Scientist: The target is a type II toxin-antitoxin system VapC family toxin from Opitutae: MIAFDTNHLLRHVLDDDTKQCAHVHSLIESAESADEQIHLLDLVLMETCWVLQSGMDFDREGWCHVLDNLLQDPVFSFDDSGRLWKALDRYRKGKADFDDYLILGHSESIGAKLETFDKKLKKEL

The starting nanobody, numbered sequentially along the chain, is: QVQLQESGGGLVQAGDSLRLSCTTSGSTYRVKNSGWFRQAPGEEREFGASINLVGITKYADSVKGRFTISRDNAKNTVYLQMNSLKAEDTAVYYCAAARYWSGNSASGYRYWGQGTQVTVSS

Predicted complex (target, then binder):
Amino acid sequence: MIAFDTNHLLRHVLDDDTKQCAHVHSLIESAESADEQIHLLDLVLMETCWVLQSGMDFDREGWCHVLDNLLQDPVFSFDDSGRLWKALDRYRKGKADFDDYLILGHSESIGAKLETFDKKLKKEL
Amino acid sequence: QVQLQESGGGLVQAGDSLRLSCTTSGSTYRVKNSGWFRQAPGEEREFGASINLVGITKYADSVKGRFTISRDNAKNTVYLQMNSLKAEDTAVYYCAAARYWSGNSASGYRYWGQGTQVTVSS
């Protein structure tokens, strides 16, 4: 099992027809052929979201679509897919940034009450 | 398995508009890029438009400004809005899909619909 860094995930998602895209596609094809998975860390998902939204004027619905597609693809594995689906649902319905919902979900998983100064997130707690 | 089904073709007059639809079923997560190609009688299949997973679109010069590709993610449907139609737009229009970006080349698209006829009379 291999893991993608943010640049590998961006090549897959953007698929901008570069030499690096060909390499990334070959890794995905090899994993599928071997019935193996490629891991996407929460940190990589957070950074990918930020790059798309800050660098490419990507809106909330755009990120929801991308993450939904990734979560459905059996070639990918995740730290906790259930937590990601919940974070995605909260992000669709709420006003805070995506990383806030990842932080909230992780805090919940360890039984911690999240302290935050973010008024948008506090309304959802 | 990915299946594509086009609809919306027909006979129209020059200057009219027409919207084609392409519904995807099966393993829809395999579709990272969608496109429309067309083939006039006696011609090779020609790229029209494409849209990728993040919503970036590309158009052939011959249709740019007149055709718009879009999608409805909830319906797994890709649309081609064709405005200001001309007789030279007469062709069979094919929906195509790929797991990876294929640019303007038909050879990179793995999945194809059956095609829908568009006829523009002068």

Colleague: All the structures and outcomes we discuss are computed predictions, not measurements.

Scientist: The first round swaps the binder's threonine 28 to arginine, in CDR1. Thr28 has no steady contact with the target. Is the variant predicted to bind more strongly?

Colleague: No, it appears to bind more weakly. The prediction gives no reliable pose, so contacts can't tell us why.

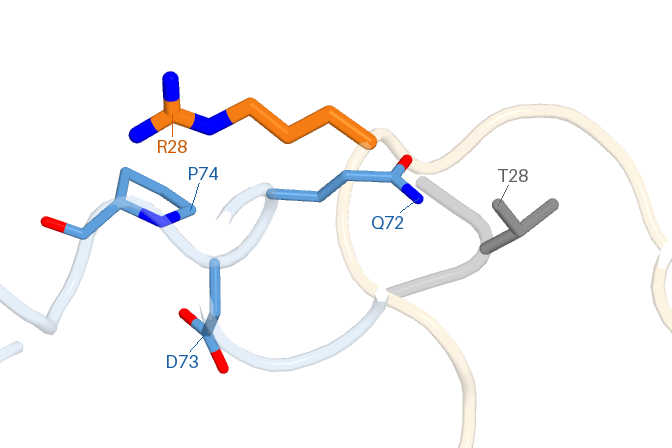
Threonine 28 to arginine, overlaid on the earlier pose near the target's Gln72, Asp73 and Pro74, with the old side chain gray, the new one orange and target residues blue. Only one of the repeated predictions is pictured each time, with dashes for its possible hydrogen bonds; the text goes by what most predictions agree on, which may be fewer bonds.

Scientist: In CDR3, Trp101 rests against the target's Asp15 and Asp17, with a backbone hydrogen bond to Asp15. True or false: tryptophan 101 to histidine changes binding very little.

Colleague: False; predicted binding improves. His101 keeps the backbone bond but gives up the packing. Elsewhere, the binder's Tyr29 gains a backbone hydrogen bond to the target's Asn69, and its Leu53 reaches Val13. A smaller, more polar ring may suit this acidic loop and let the binder settle. This becomes the baseline.

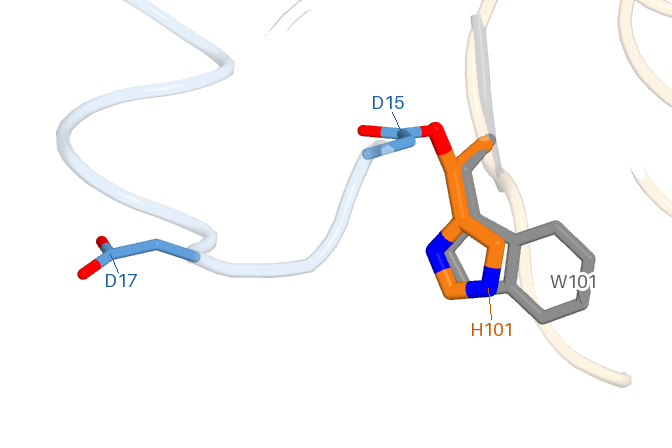
Tryptophan 101 to histidine, beside the target's Asp15 and Asp17.

Scientist: Besides that bond to Asn69, Tyr29 in CDR1 lies against the target's Gln72, Asp73 and Pro74. Would tyrosine 29 to valine hurt the grip?

Colleague: Yes, it is expected to weaken binding. Valine touches only Gln72, and the backbone bond goes. It is probably too short to cover the surface the ring spans.

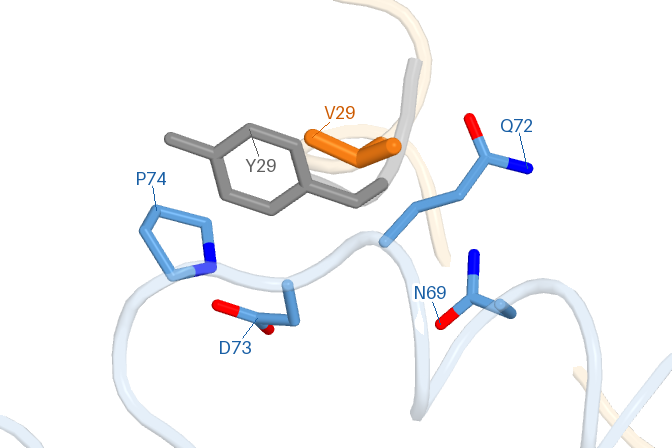
Tyrosine 29 to valine, with the target's Asn69, Gln72, Asp73 and Pro74.

Scientist: Val31, also in CDR1, just grazes the target's Asn69. Rank valine 31 to histidine against the baseline: which binds more strongly?

Colleague: The baseline, by a wide predicted margin. The variant can't be placed with confidence. Valine might help shape the loop, but the contacts leave the cause open.

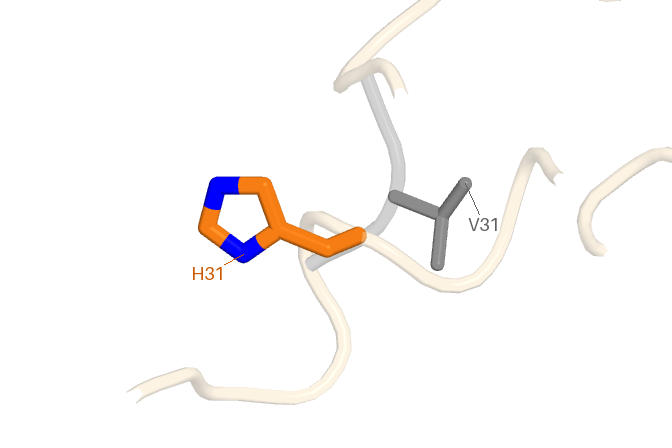
Valine 31 to histidine, with no target residue close enough to draw.

Scientist: Tyr100 in CDR3 leans on the target's His25 and Glu29. Does tyrosine 100 to arginine bring stronger binding?

Colleague: No, modelled binding weakens. Arginine still touches His25 and forms a salt bridge with Asp15, but the pose shifts. The binder's Arg30 gains a salt bridge to the target's Asp73, while its Lys32 loses bonds to Asp73 and Asn69, and its Tyr29 loses the backbone bond. The new charge pairs apparently don't repay losing the ring and the earlier fit.

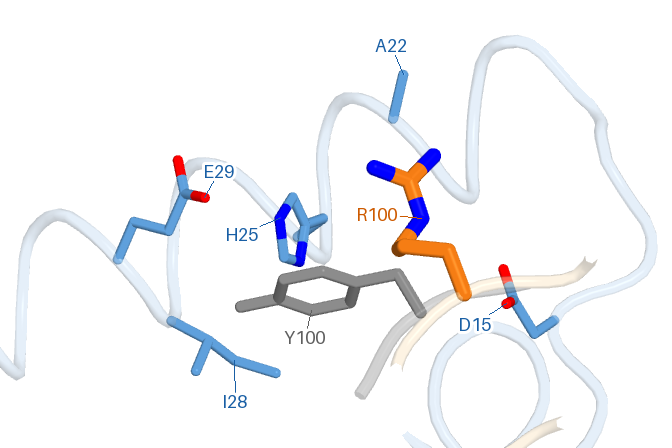
Tyrosine 100 to arginine, with the target's Asp15, Ala22, His25, Ile28 and Glu29.

Scientist: Asn33 in CDR1 now only brushes the target's Asp15. Is asparagine 33 to histidine predicted to bind more strongly?

Colleague: Yes, it appears to. His33 both hydrogen-bonds to Asp15 and presses against it. The binder's His101 picks up contact with Asp17, though its Asn52 loses a bond to the backbone of the target's Leu14. The ring likely presents a donor to the carboxylate better than the shorter amide does. We carry it forward.

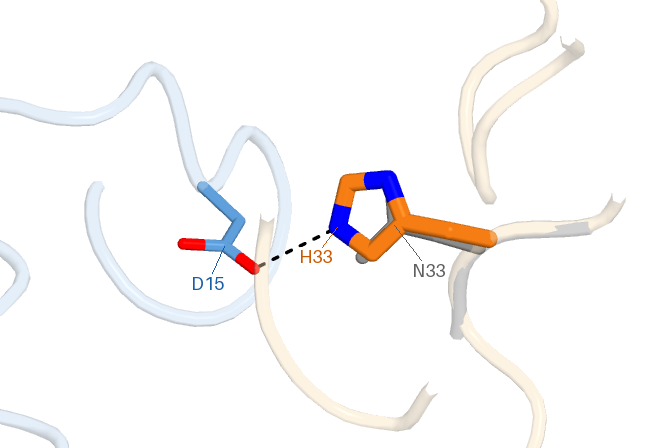
Asparagine 33 to histidine, beside the target's Asp15.

Scientist: Leu53 in CDR2 nestles among the target's Val13, His65, Val66 and Asn69. True or false: leucine 53 to tyrosine makes little difference.

Colleague: False; predicted binding deteriorates sharply. Tyrosine touches all four and adds a backbone hydrogen bond to His65. However, the binder's Tyr29 loses its bond to Asn69, and its Val54 comes off Leu14. The larger ring may prop the neighboring contacts apart.

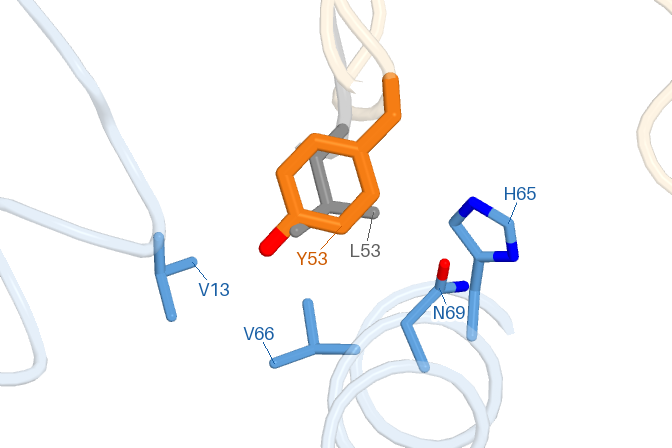
Leucine 53 to tyrosine, among the target's Val13, His65, Val66 and Asn69.

Scientist: Starting again from leucine and its four partners, would leucine 53 to valine hurt the grip?

Colleague: Yes, the prediction is much weaker binding. Valine keeps only His65, and Tyr29 again loses its backbone bond. With tyrosine seemingly too large and valine too short, this spot on the target's helices looks sized for leucine.

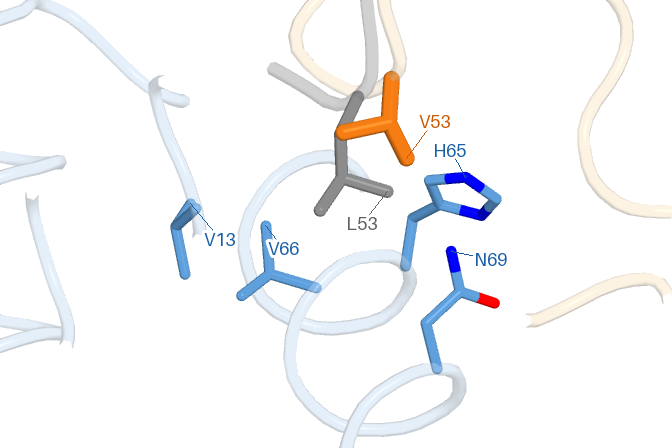
Leucine 53 to valine, among the target's Val13, His65, Val66 and Asn69.

Scientist: Arg30 in CDR1 forms a salt bridge with the target's Glu32. How does arginine 30 to lysine rank against the baseline?

Colleague: They look equivalent in the prediction. Lysine makes no lasting contact, which suggests the bridge contributes little. The baseline keeps arginine.

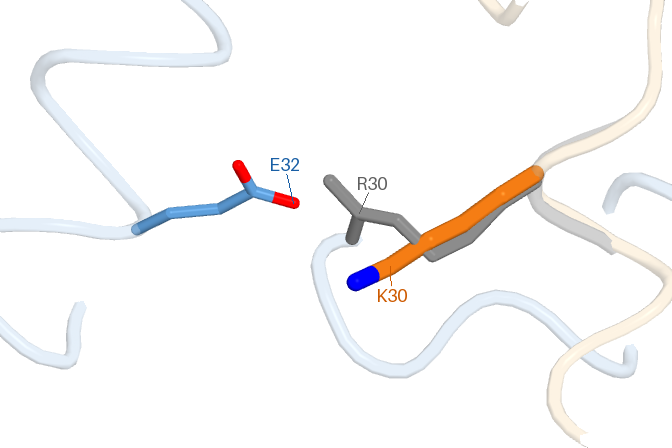
Arginine 30 to lysine, near the target's Glu32.

Scientist: From the same arginine, paired with Glu32, does arginine 30 to leucine bring stronger binding?

Colleague: Yes, stronger binding is predicted, and this is the new baseline. Leucine has no steady target contact either, so the contacts don't explain the gain. Both swaps here suggest the salt bridge is dispensable.

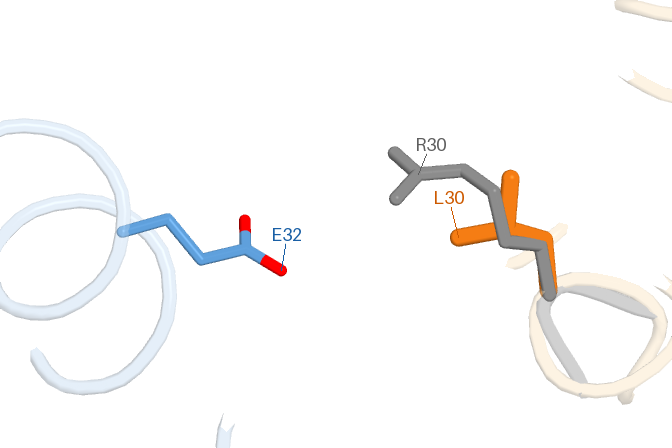
Arginine 30 to leucine, near the target's Glu32.

Scientist: On this baseline, Leu53 touches the target's Val13, His65 and Asn69. Is leucine 53 to valine predicted to bind more strongly here?

Colleague: No, it appears far weaker. Valine only skims Val13, Phe58 and His65. The binder's Tyr29 trades its bond to Asn69 for simple packing, its Ile56 leaves the target's Met56, and its framework Asn73 loses a hydrogen bond to His65. Leucine's reach seems to matter in both backgrounds.

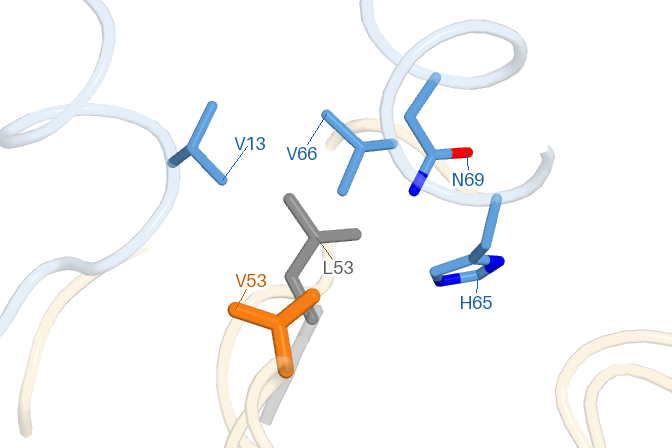
Leucine 53 to valine, with the target's Val13, His65, Val66 and Asn69.

Scientist: Arg99 in CDR3 makes salt bridges to the target's Glu32 and Asp73. True or false: arginine 99 to lysine changes binding very little.

Colleague: False; computed binding deteriorates. Lysine keeps both bridges, and the binder's Val54 gains contact with Val13, so the contacts offer no clear cause. Arginine's broad, forked tip may hold two carboxylates better than lysine's single amine.

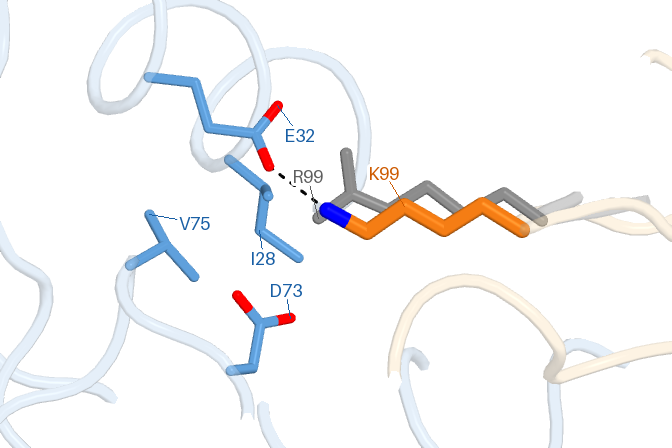
Arginine 99 to lysine, with the target's Ile28, Glu32, Asp73 and Val75.

Scientist: Asn52 in CDR2 makes only glancing contact with the target's Leu14. Would asparagine 52 to tryptophan hurt the grip?

Colleague: Yes, it is predicted to weaken binding greatly. Tryptophan merely grazes Leu14 and Asp15. Although the binder's Val54 gains Val13, its Leu53 loses Val13 and Asn69, and its Tyr29 loses the backbone bond. The bulk probably unseats Leu53 without finding a good surface itself.

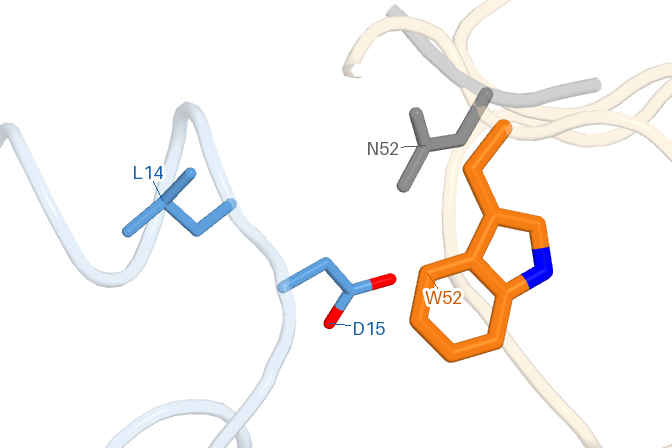
Asparagine 52 to tryptophan, near the target's Leu14 and Asp15.

Scientist: Tyr29 still bonds to the target's Asn69 and covers Gln72, Asp73 and Pro74. Which binds more strongly, tyrosine 29 to glutamine or the baseline?

Colleague: The baseline is predicted to be much stronger. Glutamine keeps everything except Pro74, while the binder's Lys32 exchanges its hydrogen bonds with His12 for bonds to Asn69 and Asp73. Valine also misses Pro74, so an aromatic ring against that proline may be what counts.

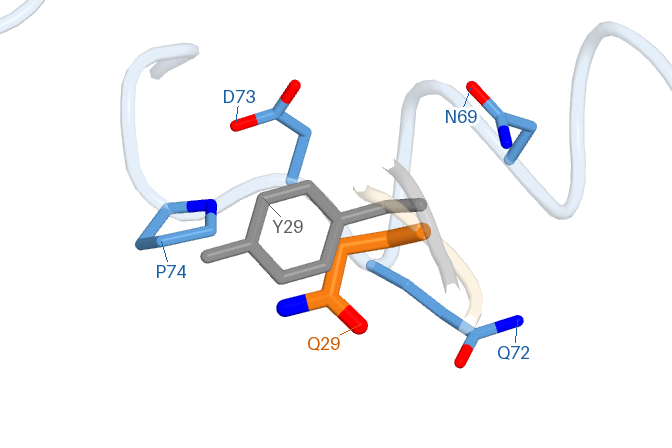
Tyrosine 29 to glutamine, with the target's Asn69, Gln72, Asp73 and Pro74.

Scientist: Tyr100 now rests on the target's His25. Does tyrosine 100 to glutamate bring stronger binding?

Colleague: No, predicted binding weakens. Glutamate still touches His25 but sits near the target's Glu29, where like charges probably repel. Since arginine also does worse, a neutral ring seems to suit this helix better than either charge.

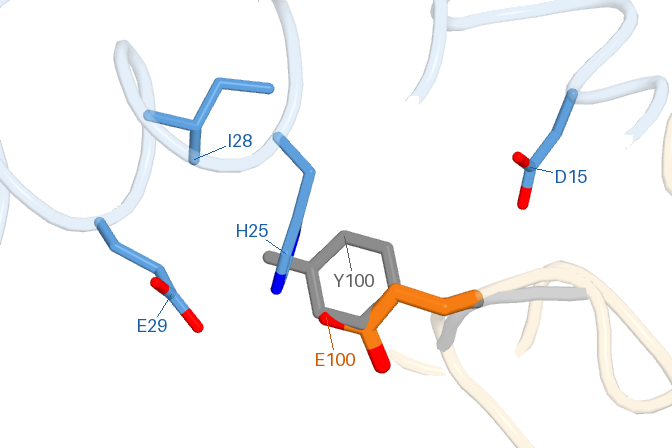
Tyrosine 100 to glutamate, with the target's Asp15, His25, Ile28 and Glu29.

Scientist: Which design comes out best overall?

Colleague: The one combining tryptophan 101 to histidine, asparagine 33 to histidine and arginine 30 to leucine. It is predicted to bind far better than the start, with a confidently modelled interface: QVQLQESGGGLVQAGDSLRLSCTTSGSTYLVKHSGWFRQAPGEEREFGASINLVGITKYADSVKGRFTISRDNAKNTVYLQMNSLKAEDTAVYYCAAARYHSGNSASGYRYWGQGTQVTVSS

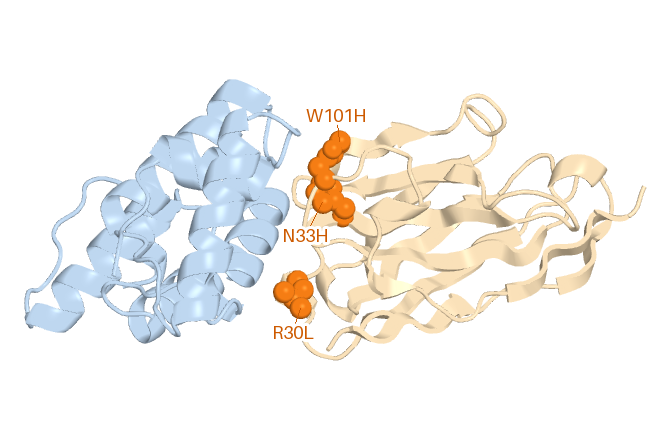
The final complex, with the target pale blue, the binder pale orange and side chains that differ from the start as orange spheres.

Scientist: What does this target want from a binder?

Colleague: The predictions favor a tyrosine at binder position 29, spanning the target's Gln72 to Pro74, and a leucine at 53, fitted against Val13, His65 and Asn69. They favor histidines at 33 and 101 for the target's Asp15, arginine at 99 for Glu32 and Asp73, and tyrosine at 100 against His25. Position 30 does better with leucine than with a positive charge, for unclear reasons.

Other binder residues support the interface but are never swapped: Lys32 bonds to His12, Val54 and Ile56 cover Leu14, Phe58 and Met56, and the framework's Arg71 and Asn73 meet His65, with Asn73 also bonding to Glu61.

The predictions argue against arginine at 28, histidine at 31, tryptophan at 52, lysine at 99, either charge at 100, and shrinking 29 or resizing 53. They also warn against accepting a new salt bridge or hydrogen bond at the expense of the surrounding fit.